Researcher: The target is the terminase small subunit, with this sequence: MSKKDLDTLIDEALDNIRSDRQSAKEFLNEIANHIAKDPEQNKYLSPVAAKHVETMQRSNEQLVKIIGIRQKGQASKMSLSDEDKDSIFDLIQDSPTDVN

The starting minibinder is: SKGLGKAGKEEEKKKEQREAAKVSAKIIRASMKILRSGIKLLEKALAVVKKALKTDDDKEFLQTLADALEENMELNAEAIAILKRSLKKAKKLL

Predicted starting complex, target first:
């Protein structure tokens, strides 16, 4: 895969991440407005809100992985310190998904 | 219990509302915790990107990543504010 092709795919991924996050925020706001008008809707809508929050978190994790991929490709050309490399690798590691 | 009068039915409805509010509050608090952890993750990533901006040739791309990280932090903060509104409503039923 050429560098141009990889950059194109990264830009497309960034656009999708922004779109997914904006959509999730809009759904959360609609859900909150429904609950404000009828608090009994909480039991039906709170699990749906949690799903959108999970989408936002996964989107954040994808963004951090993209940064790691790009920095890893640059490391052979740059004098990155061992501390900088460790920081990038720590961010790339799977984050705990402990919701409880 | 079966055969509850009007006062008994109102009390059972209120009990049901309080139990639903407890479940909803737990879900909302867990969601807010996830969003706060996301902000901390994004803050760490932003620090790495800003350090790279000082030394790296690919400044335009790194600035794009920094802007995306800040935008996502703002979206998480906005989502937390939205969920705080819902939490207030659930708490009023307790």
């Amino acid at each position: 895969m050429s560098k141009k092709d990889l950059d194109t795919l990264i830009d497309e991924a960034l656009d999708n991440i922004r779109s997914d996050r904006q959509s999730a925020k809009e759904f959360l706001n609609e859900i909150a407005n429904h609950i404000a008008k009828d608090p009994e809707q909480n039991k039906y809508l709170s699990p749906v809100a949690a799903k959108h929050v999970e989408t936002m978190q996964r989107s954040n994790e994808q963004l951090v992985k993209i940064i790691g991929i790009r920095q890893k490709g640059q490391a052979s050309k740059m004098s990155l310190s061992d501390e900088d490399k460790d920081s990038i690798f720590d961010l790339i590691q799977d984050s705990p998904t402990d919701v409880n | 219990s079966k055969g509850l009068g009007k006062a008994g039915k109102e009390e059972e409805k209120k009990k049901e509302q309080r139990e639903a509010a407890k479940v909803s509050a737990k879900i909302i608090r867990a969601s807010m915790k996830i969003l706060r952890s996301g902000i901390k993750l994004l803050e760490k990533a932003l620090a790495v990107v800003k350090k790279a901006l000082k030394t790296d040739d690919d400044k335009e791309f790194l600035q794009t990543l920094a802007d995306a990280l800040e935008e996502n932090m703002e979206l998480n903060a906005e989502a937390i504010a939205i969920l705080k509104r819902s939490l207030k409503k659930a708490k009023k039923l307790l």

Modeller: All structures and binding outcomes here are computed predictions, with no experiment behind them.

Researcher: If the binder carries L35→Y in its first helix, does binding get stronger?

Modeller: The start has no reliable placement on the target, so its contacts are unknown. No, predicted binding weakens. The variant has no settled placement either, leaving the cause unclear.

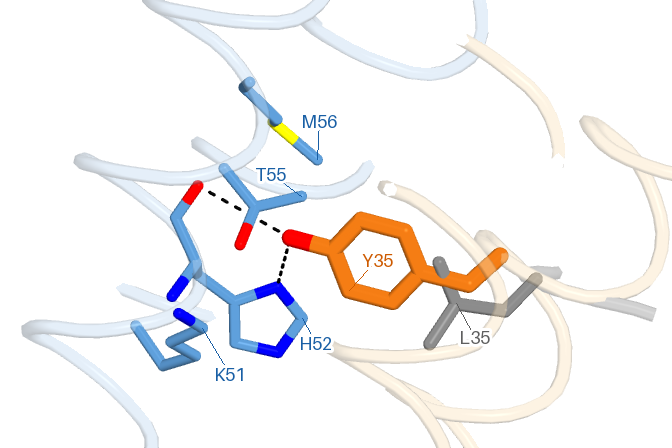
L35→Y near target K51, H52, T55 and M56, with the old binder overlaid on the new pose, the old side chain gray, the new orange and target residues blue. Here and below, any dashes link polar atoms that lie close in one sampled model; only those that persist from model to model count as bonds in the text.

Researcher: Is N76→L, in the second helix, bad news for binding?

Modeller: Yes, predicted binding suffers. A polar amide becomes a hydrocarbon, but the docking stays too uncertain to explain the loss.

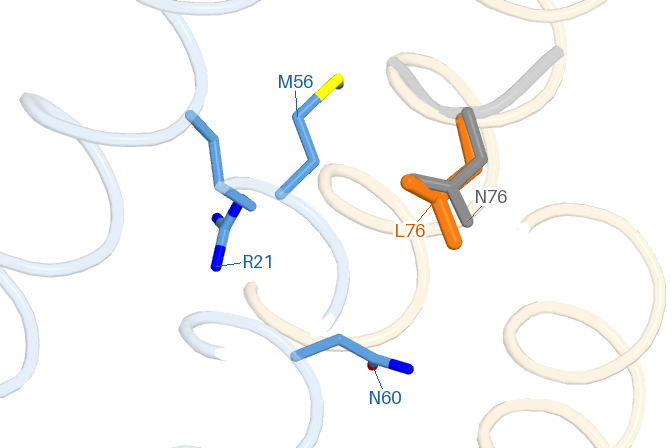
N76→L beside target R21, M56 and N60.

Researcher: I27→V in the first helix: good idea or bad?

Modeller: Neither, really. Modelled binding holds steady, so I27 stays. Valine rests against target S46, and trimming one carbon seems to matter little.

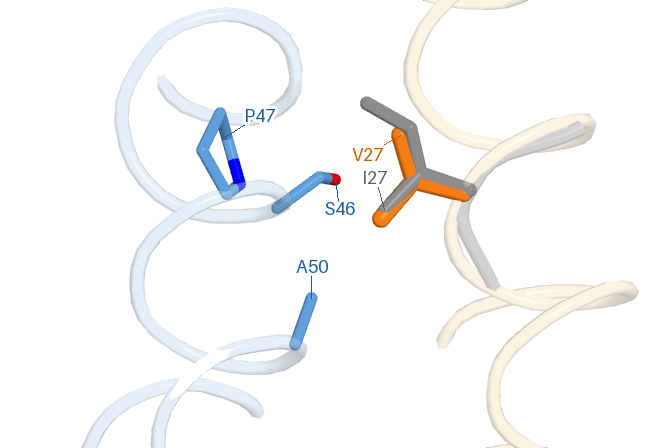
I27→V with target S46, P47 and A50.

Researcher: Would L75→A in the second helix strengthen binding?

Modeller: No, it is predicted to stay about the same. Alanine touches target R21 without evident benefit, and the start remains the current lead.

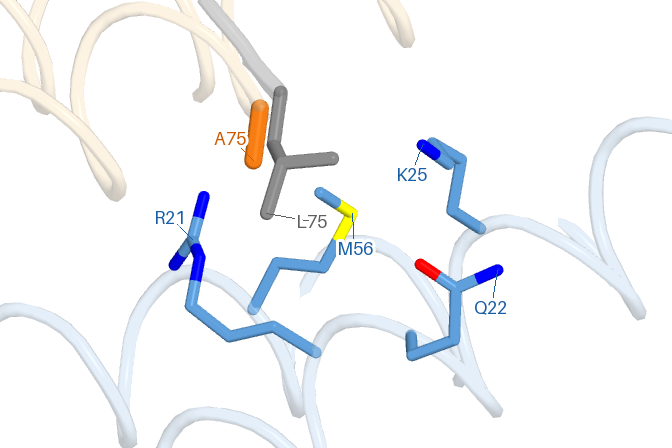
L75→A near target R21, Q22, K25 and M56.

Researcher: Does G38→L in the first helix hurt?

Modeller: Yes, computed binding falls. Added bulk might crowd the target, but there is no dependable pose to confirm that.

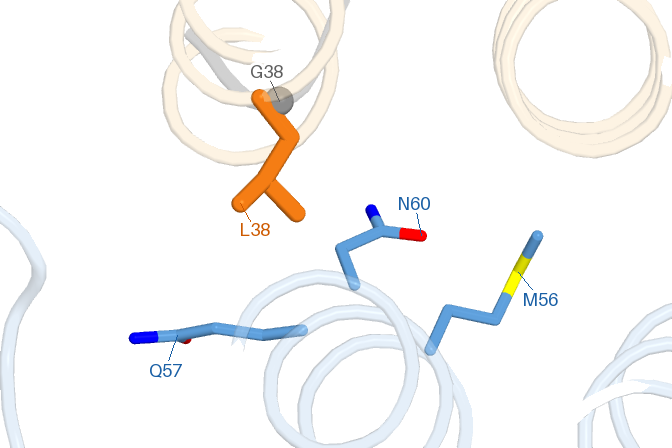
G38→L beside target M56, Q57 and N60.

Researcher: Is N76→W a good or bad idea?

Modeller: Bad; predicted binding drops, and the placement remains unresolved. Since leucine also loses, this position may disfavor bulky hydrophobic groups.

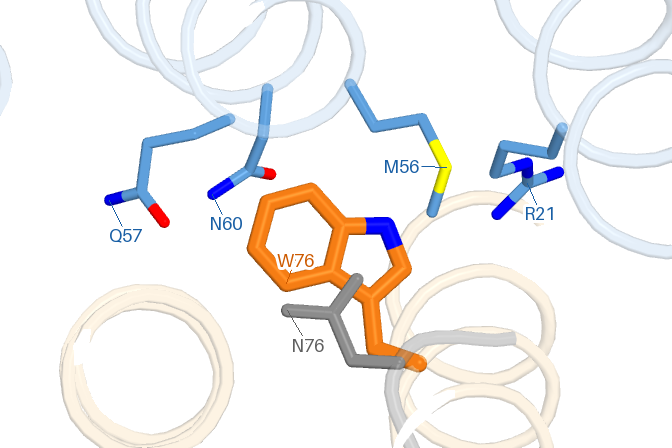
N76→W among target R21, M56, Q57 and N60.

Researcher: With K89→N, late in the second helix, would binding get stronger?

Modeller: Yes, far stronger in the prediction, making this the current lead. The binder now docks confidently, with N89 against target I35 and A36. A long, charged lysine plausibly suits that nonpolar patch less than a compact, neutral residue.

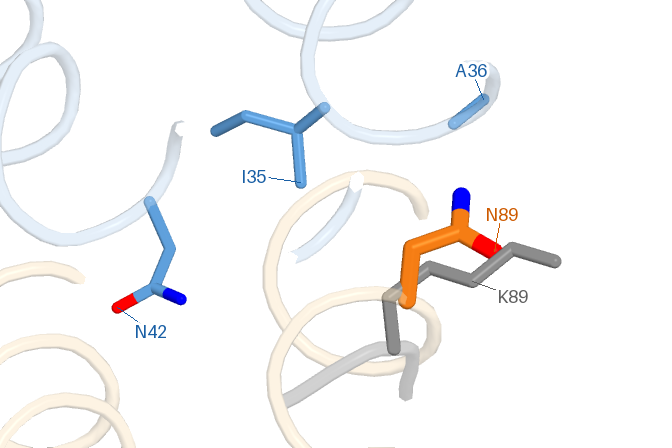
K89→N with target I35, A36 and N42.

Researcher: Binder L65, in the second helix, touches target I67. Is L65→F bad news?

Modeller: No, good news: predicted binding rises, and F65 joins the current lead. The ring reaches target I10, L14, I66, I67 and R70, perhaps filling this largely hydrophobic patch better in this background. Binder F61 also gains contact with target D7 and D11, and binder N72 hydrogen-bonds to target N60.

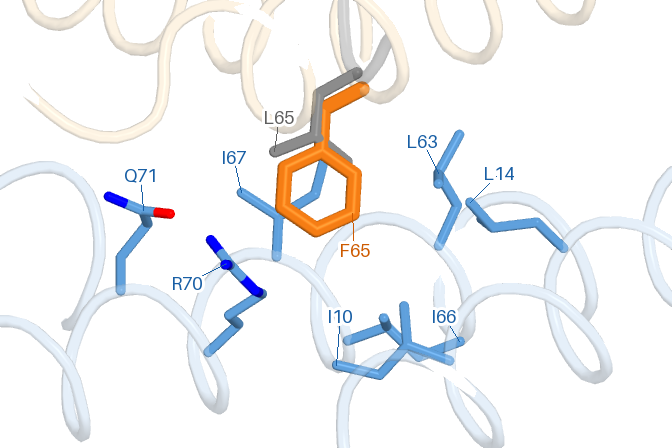
L65→F among target I10, L14, I66, I67 and R70.

Researcher: And F65→R at that same patch, good idea or bad?

Modeller: Bad; modelled binding drops sharply. Arginine keeps only target I10 and I67, while binder F61 loses target I10 and D11. Putting a positive charge among hydrocarbons, close to target R70, is probably costly.

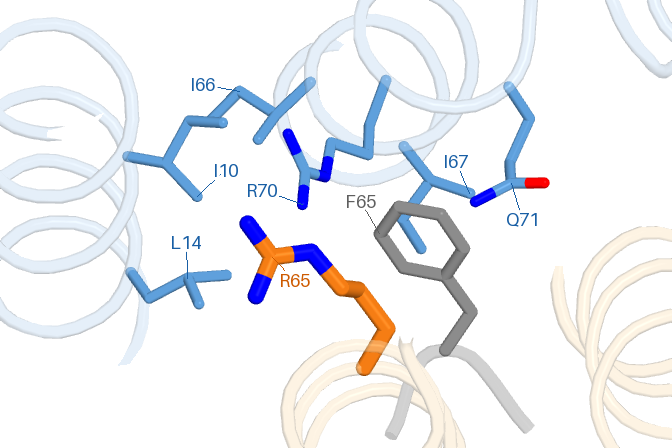
F65→R among target I10, L14, I66, I67 and R70.

Researcher: Binder L75 now lies against target R21 and K25. Would L75→G strengthen binding?

Modeller: Yes, predicted binding improves, and this becomes the current lead. Glycine only grazes target R21 and M56, and binder E78 loses its packing against target K25, so the contacts don't explain the gain. Alanine is neutral here in the starting background, so smaller is not automatically better.

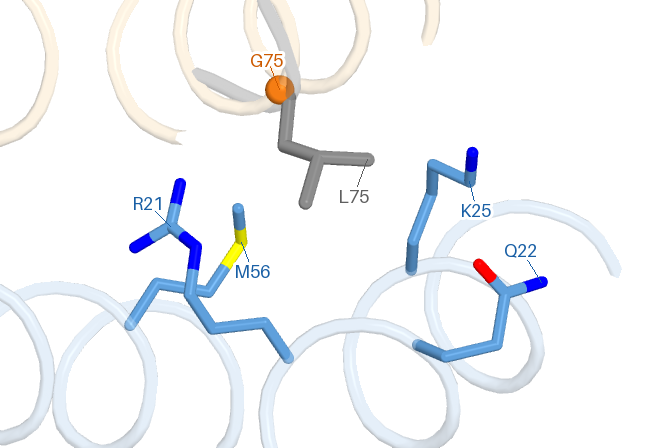
L75→G near target R21, Q22, K25 and M56.

Researcher: Are F61→M, F65→L and N76→S together bad news? In the second helix, F61 touches target D7, I10, D11 and R70, F65 fills its hydrophobic patch, and N76 hydrogen-bonds to target R21 and N60.

Modeller: No, the prediction is neutral, and the current lead stands. M61 loses target D11, L65 keeps only target L14 and I67, and S76 gives up the hydrogen bonds. New contacts, including a salt bridge from binder D56 to target R70, may compensate.

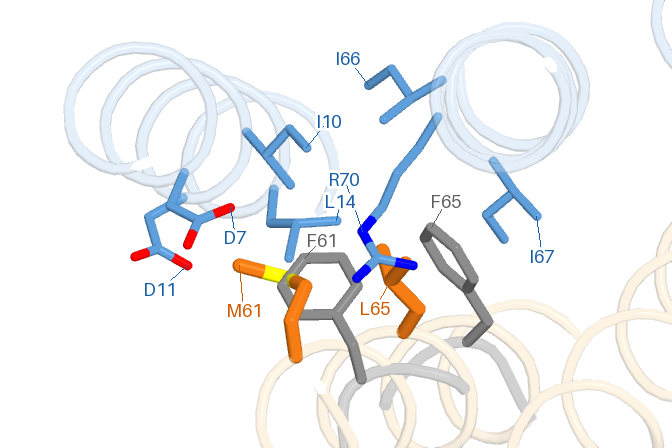
F65→L and F61→M with target D7, I10, D11, L14, I67 and R70.

Researcher: First-helix L41 leans on target V64. Is L41→S a good or bad idea?

Modeller: Neither; computed binding holds steady, and the current lead is unchanged. Serine makes no consistent target contact, suggesting that leucine contributes little here.

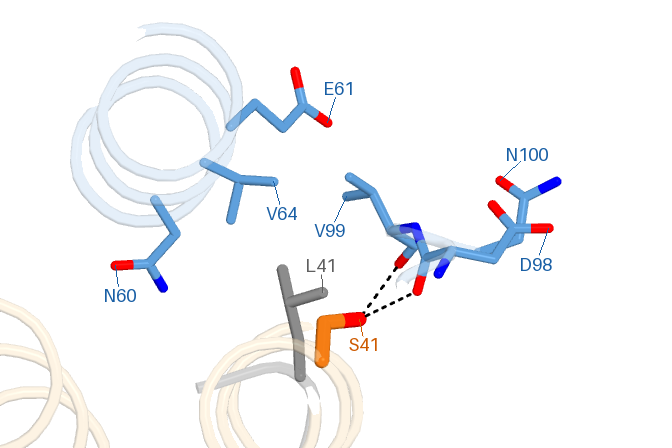
L41→S near target N60, E61 and V64.

Researcher: Would F65→V, replacing the ring against target I10, L14, I66, I67 and R70, strengthen binding?

Modeller: No, predicted binding stays about the same, so F65 remains. Valine touches just target I67, while binder F61 picks up target I66. Given the arginine result, nonpolar character seems more important here than size.

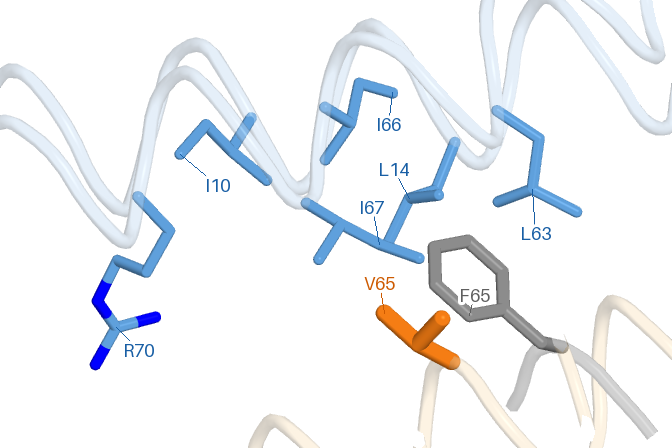
F65→V among target I10, L14, I66, I67 and R70.

Researcher: Is combining Q17→K, N72→Y and N89→F bad news? First-helix Q17 hydrogen-bonds to target E40, second-helix N72 to target R21 and N60, and N89 touches target I35 and A36.

Modeller: Yes, modelled binding suffers. K17 forms a salt bridge with target E40, F89 adds target P39, and Y72 meets target I17, R21, S59 and L63 but loses the bond to N60. Binder S24 also loses its bond to target N42. Lost hydrogen bonds may outweigh the added packing, though no single mutation can be blamed.

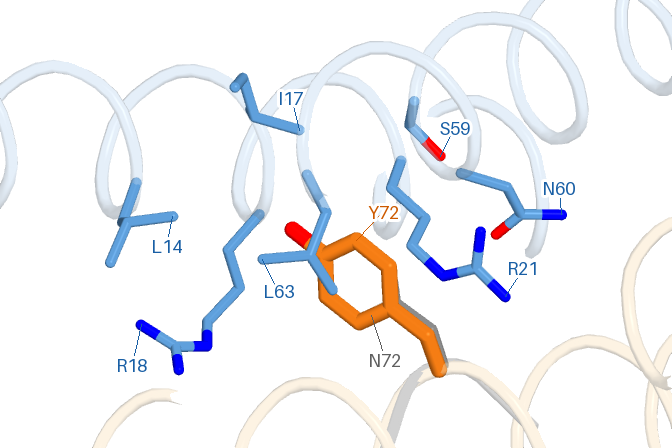
N72→Y among target I17, R21, S59, N60 and L63.

Researcher: What about Q17→Y alone, at the contact with target E40: good or bad?

Modeller: Bad; predicted binding drops. Tyrosine still touches and hydrogen-bonds to target E40, so the contacts offer no explanation.

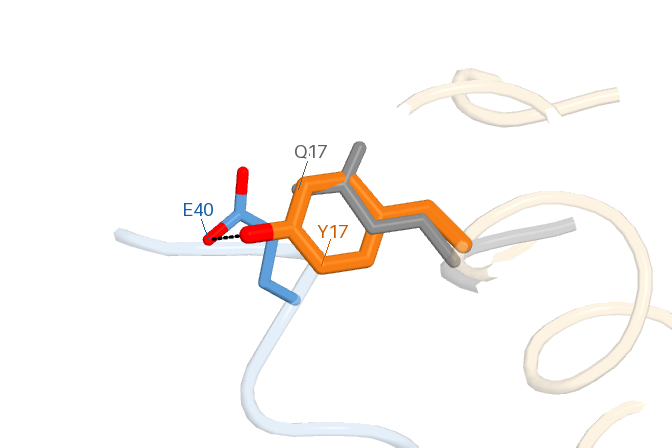
Q17→Y beside target E40.

Researcher: Would L41→S, F65→L and S86→I together strengthen binding? L41 touches target V64, F65 covers the patch around target I67, and second-helix S86 only brushes target I31, A32 and I35.

Modeller: Yes, binding is predicted to strengthen, and all three enter the current lead. I86 settles against target A32 and I35, S41 skims target V64, and L65 keeps target I67. Elsewhere, binder A45, V48 and L83 gain target V64, Q71 and V53 respectively, though some contacts with target S46 and M56 disappear. Isoleucine matching a nonpolar surface is a plausible cause, but no variant isolates it.

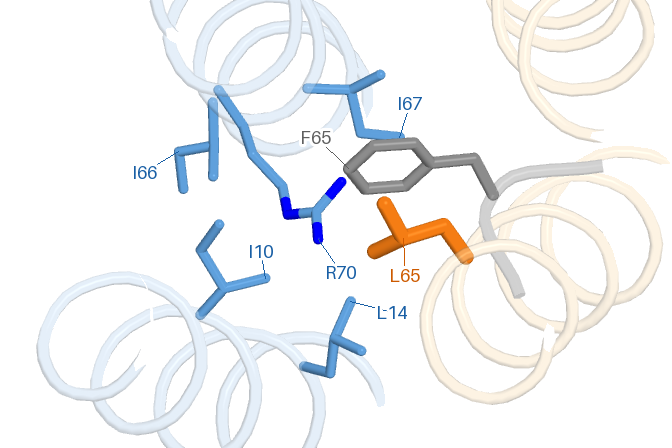
F65→L with target I10, L14, I66, I67 and R70.

Researcher: Do A45→L, A52→M and L83→Q together hurt? In the first helix, A45 touches target V64 and L91, and A52 scarcely reaches target Q71. Second-helix L83 rests on target V53.

Modeller: Yes, computed binding falls. L45 adds target I67 and M52 reaches target M78 and L80, but Q83 makes only glancing contact, and binder I34 loses target V53. Poorer hydrophobic cover of that valine may be responsible, although the mutations' effects cannot be separated.

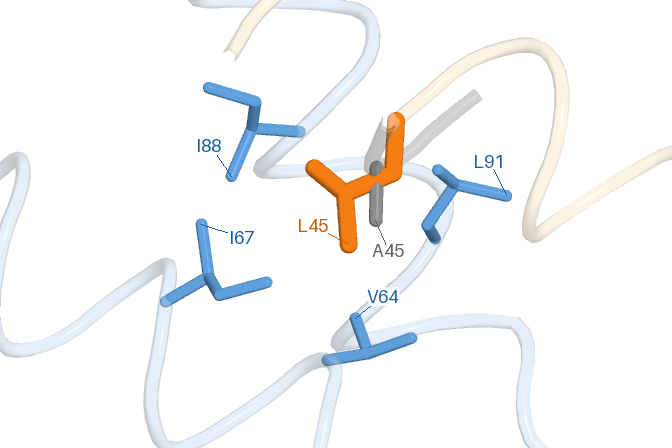
A45→L among target V64, I67, I88 and L91.

Researcher: Second-helix E78 forms a salt bridge with target K25. Is E78→D a good or bad idea?

Modeller: Neither, really. Predicted affinity holds, and E78 stays. Aspartate keeps the bridge, so either length of acidic side chain apparently serves.

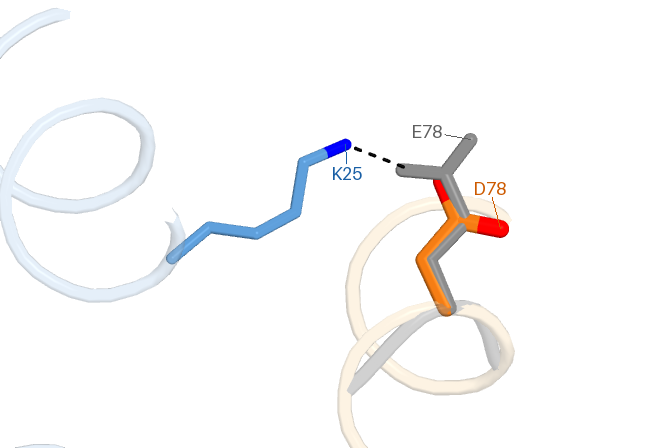
E78→D beside target K25.

Researcher: Second-helix R85 hydrogen-bonds to target N29 and N33. Would R85→N make binding stronger?

Modeller: No, it is expected to stay about the same, so R85 is retained. Asparagine loses those bonds and merely grazes target A32. Binder L35 gains target M56, while binder I86 loses target I35. The bonds may be worth little because water can replace them.

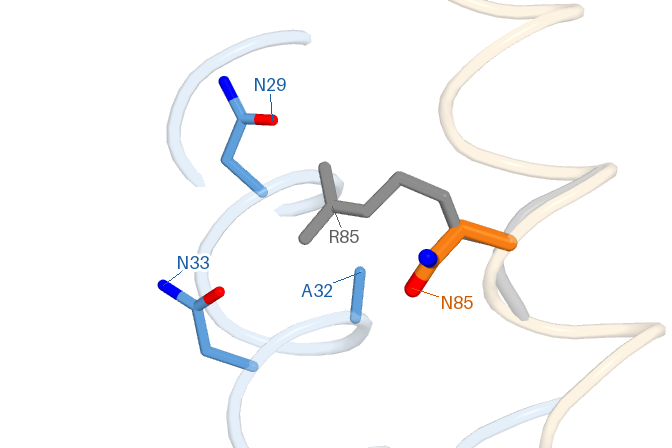
R85→N near target N29, A32 and N33.

Researcher: Which design ranks best overall?

Modeller: The one carrying L41→S, L75→G, S86→I and K89→N, with position 65 back at leucine. Its modelled interface is confident, and its predicted binding is far better than the start's. Its sequence is: SKGLGKAGKEEEKKKEQREAAKVSAKIIRASMKILRSGIKSLEKALAVVKKALKTDDDKEFLQTLADALEENMEGNAEAIAILKRILKNAKKLL

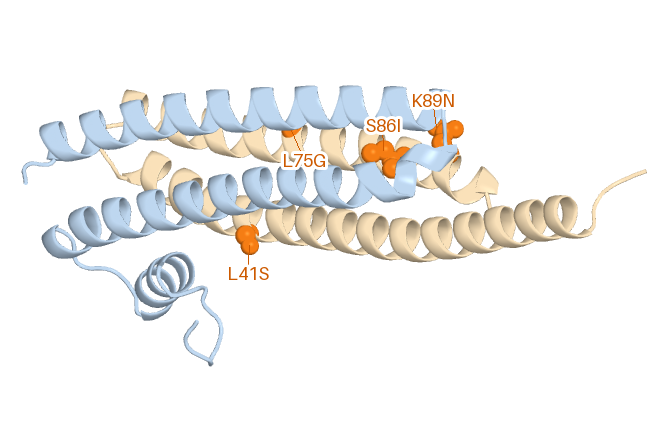
The final complex, with the target pale blue, the binder pale orange and side chains that differ from the start as orange spheres.

Researcher: What does this target want from a binder?

Modeller: The predictions favor two helices offering hydrophobic patches around a polar center. The largest gain comes from compact, neutral asparagine replacing lysine at binder position 89, against target I35 and A36. Nearby I86 plausibly helps, though its evidence comes from a combination.

Binder position 65 favors a nonpolar side chain facing target I67. Phenylalanine helps in one background, but leucine and valine also serve. In the final model, binder F61 covers target I10, binder A45 and V48 meet target L91, and binder I34, L35 and L83 surround target V53.

In the center, binder N72 and N76 hydrogen-bond to target R21 and N60, and small polar residues look safest there. Glycine is favored at binder position 75, either acid at 78 pairs with target K25, and positions 41 and 85 tolerate smaller polar residues.

The predictions argue against arginine at binder position 65, lysine at 89 and tyrosine at 17. With less structural evidence, they also disfavor leucine or tryptophan at 76, tyrosine at 35 and leucine at 38. Larger side chains that touch more of the target do not reliably improve predicted binding.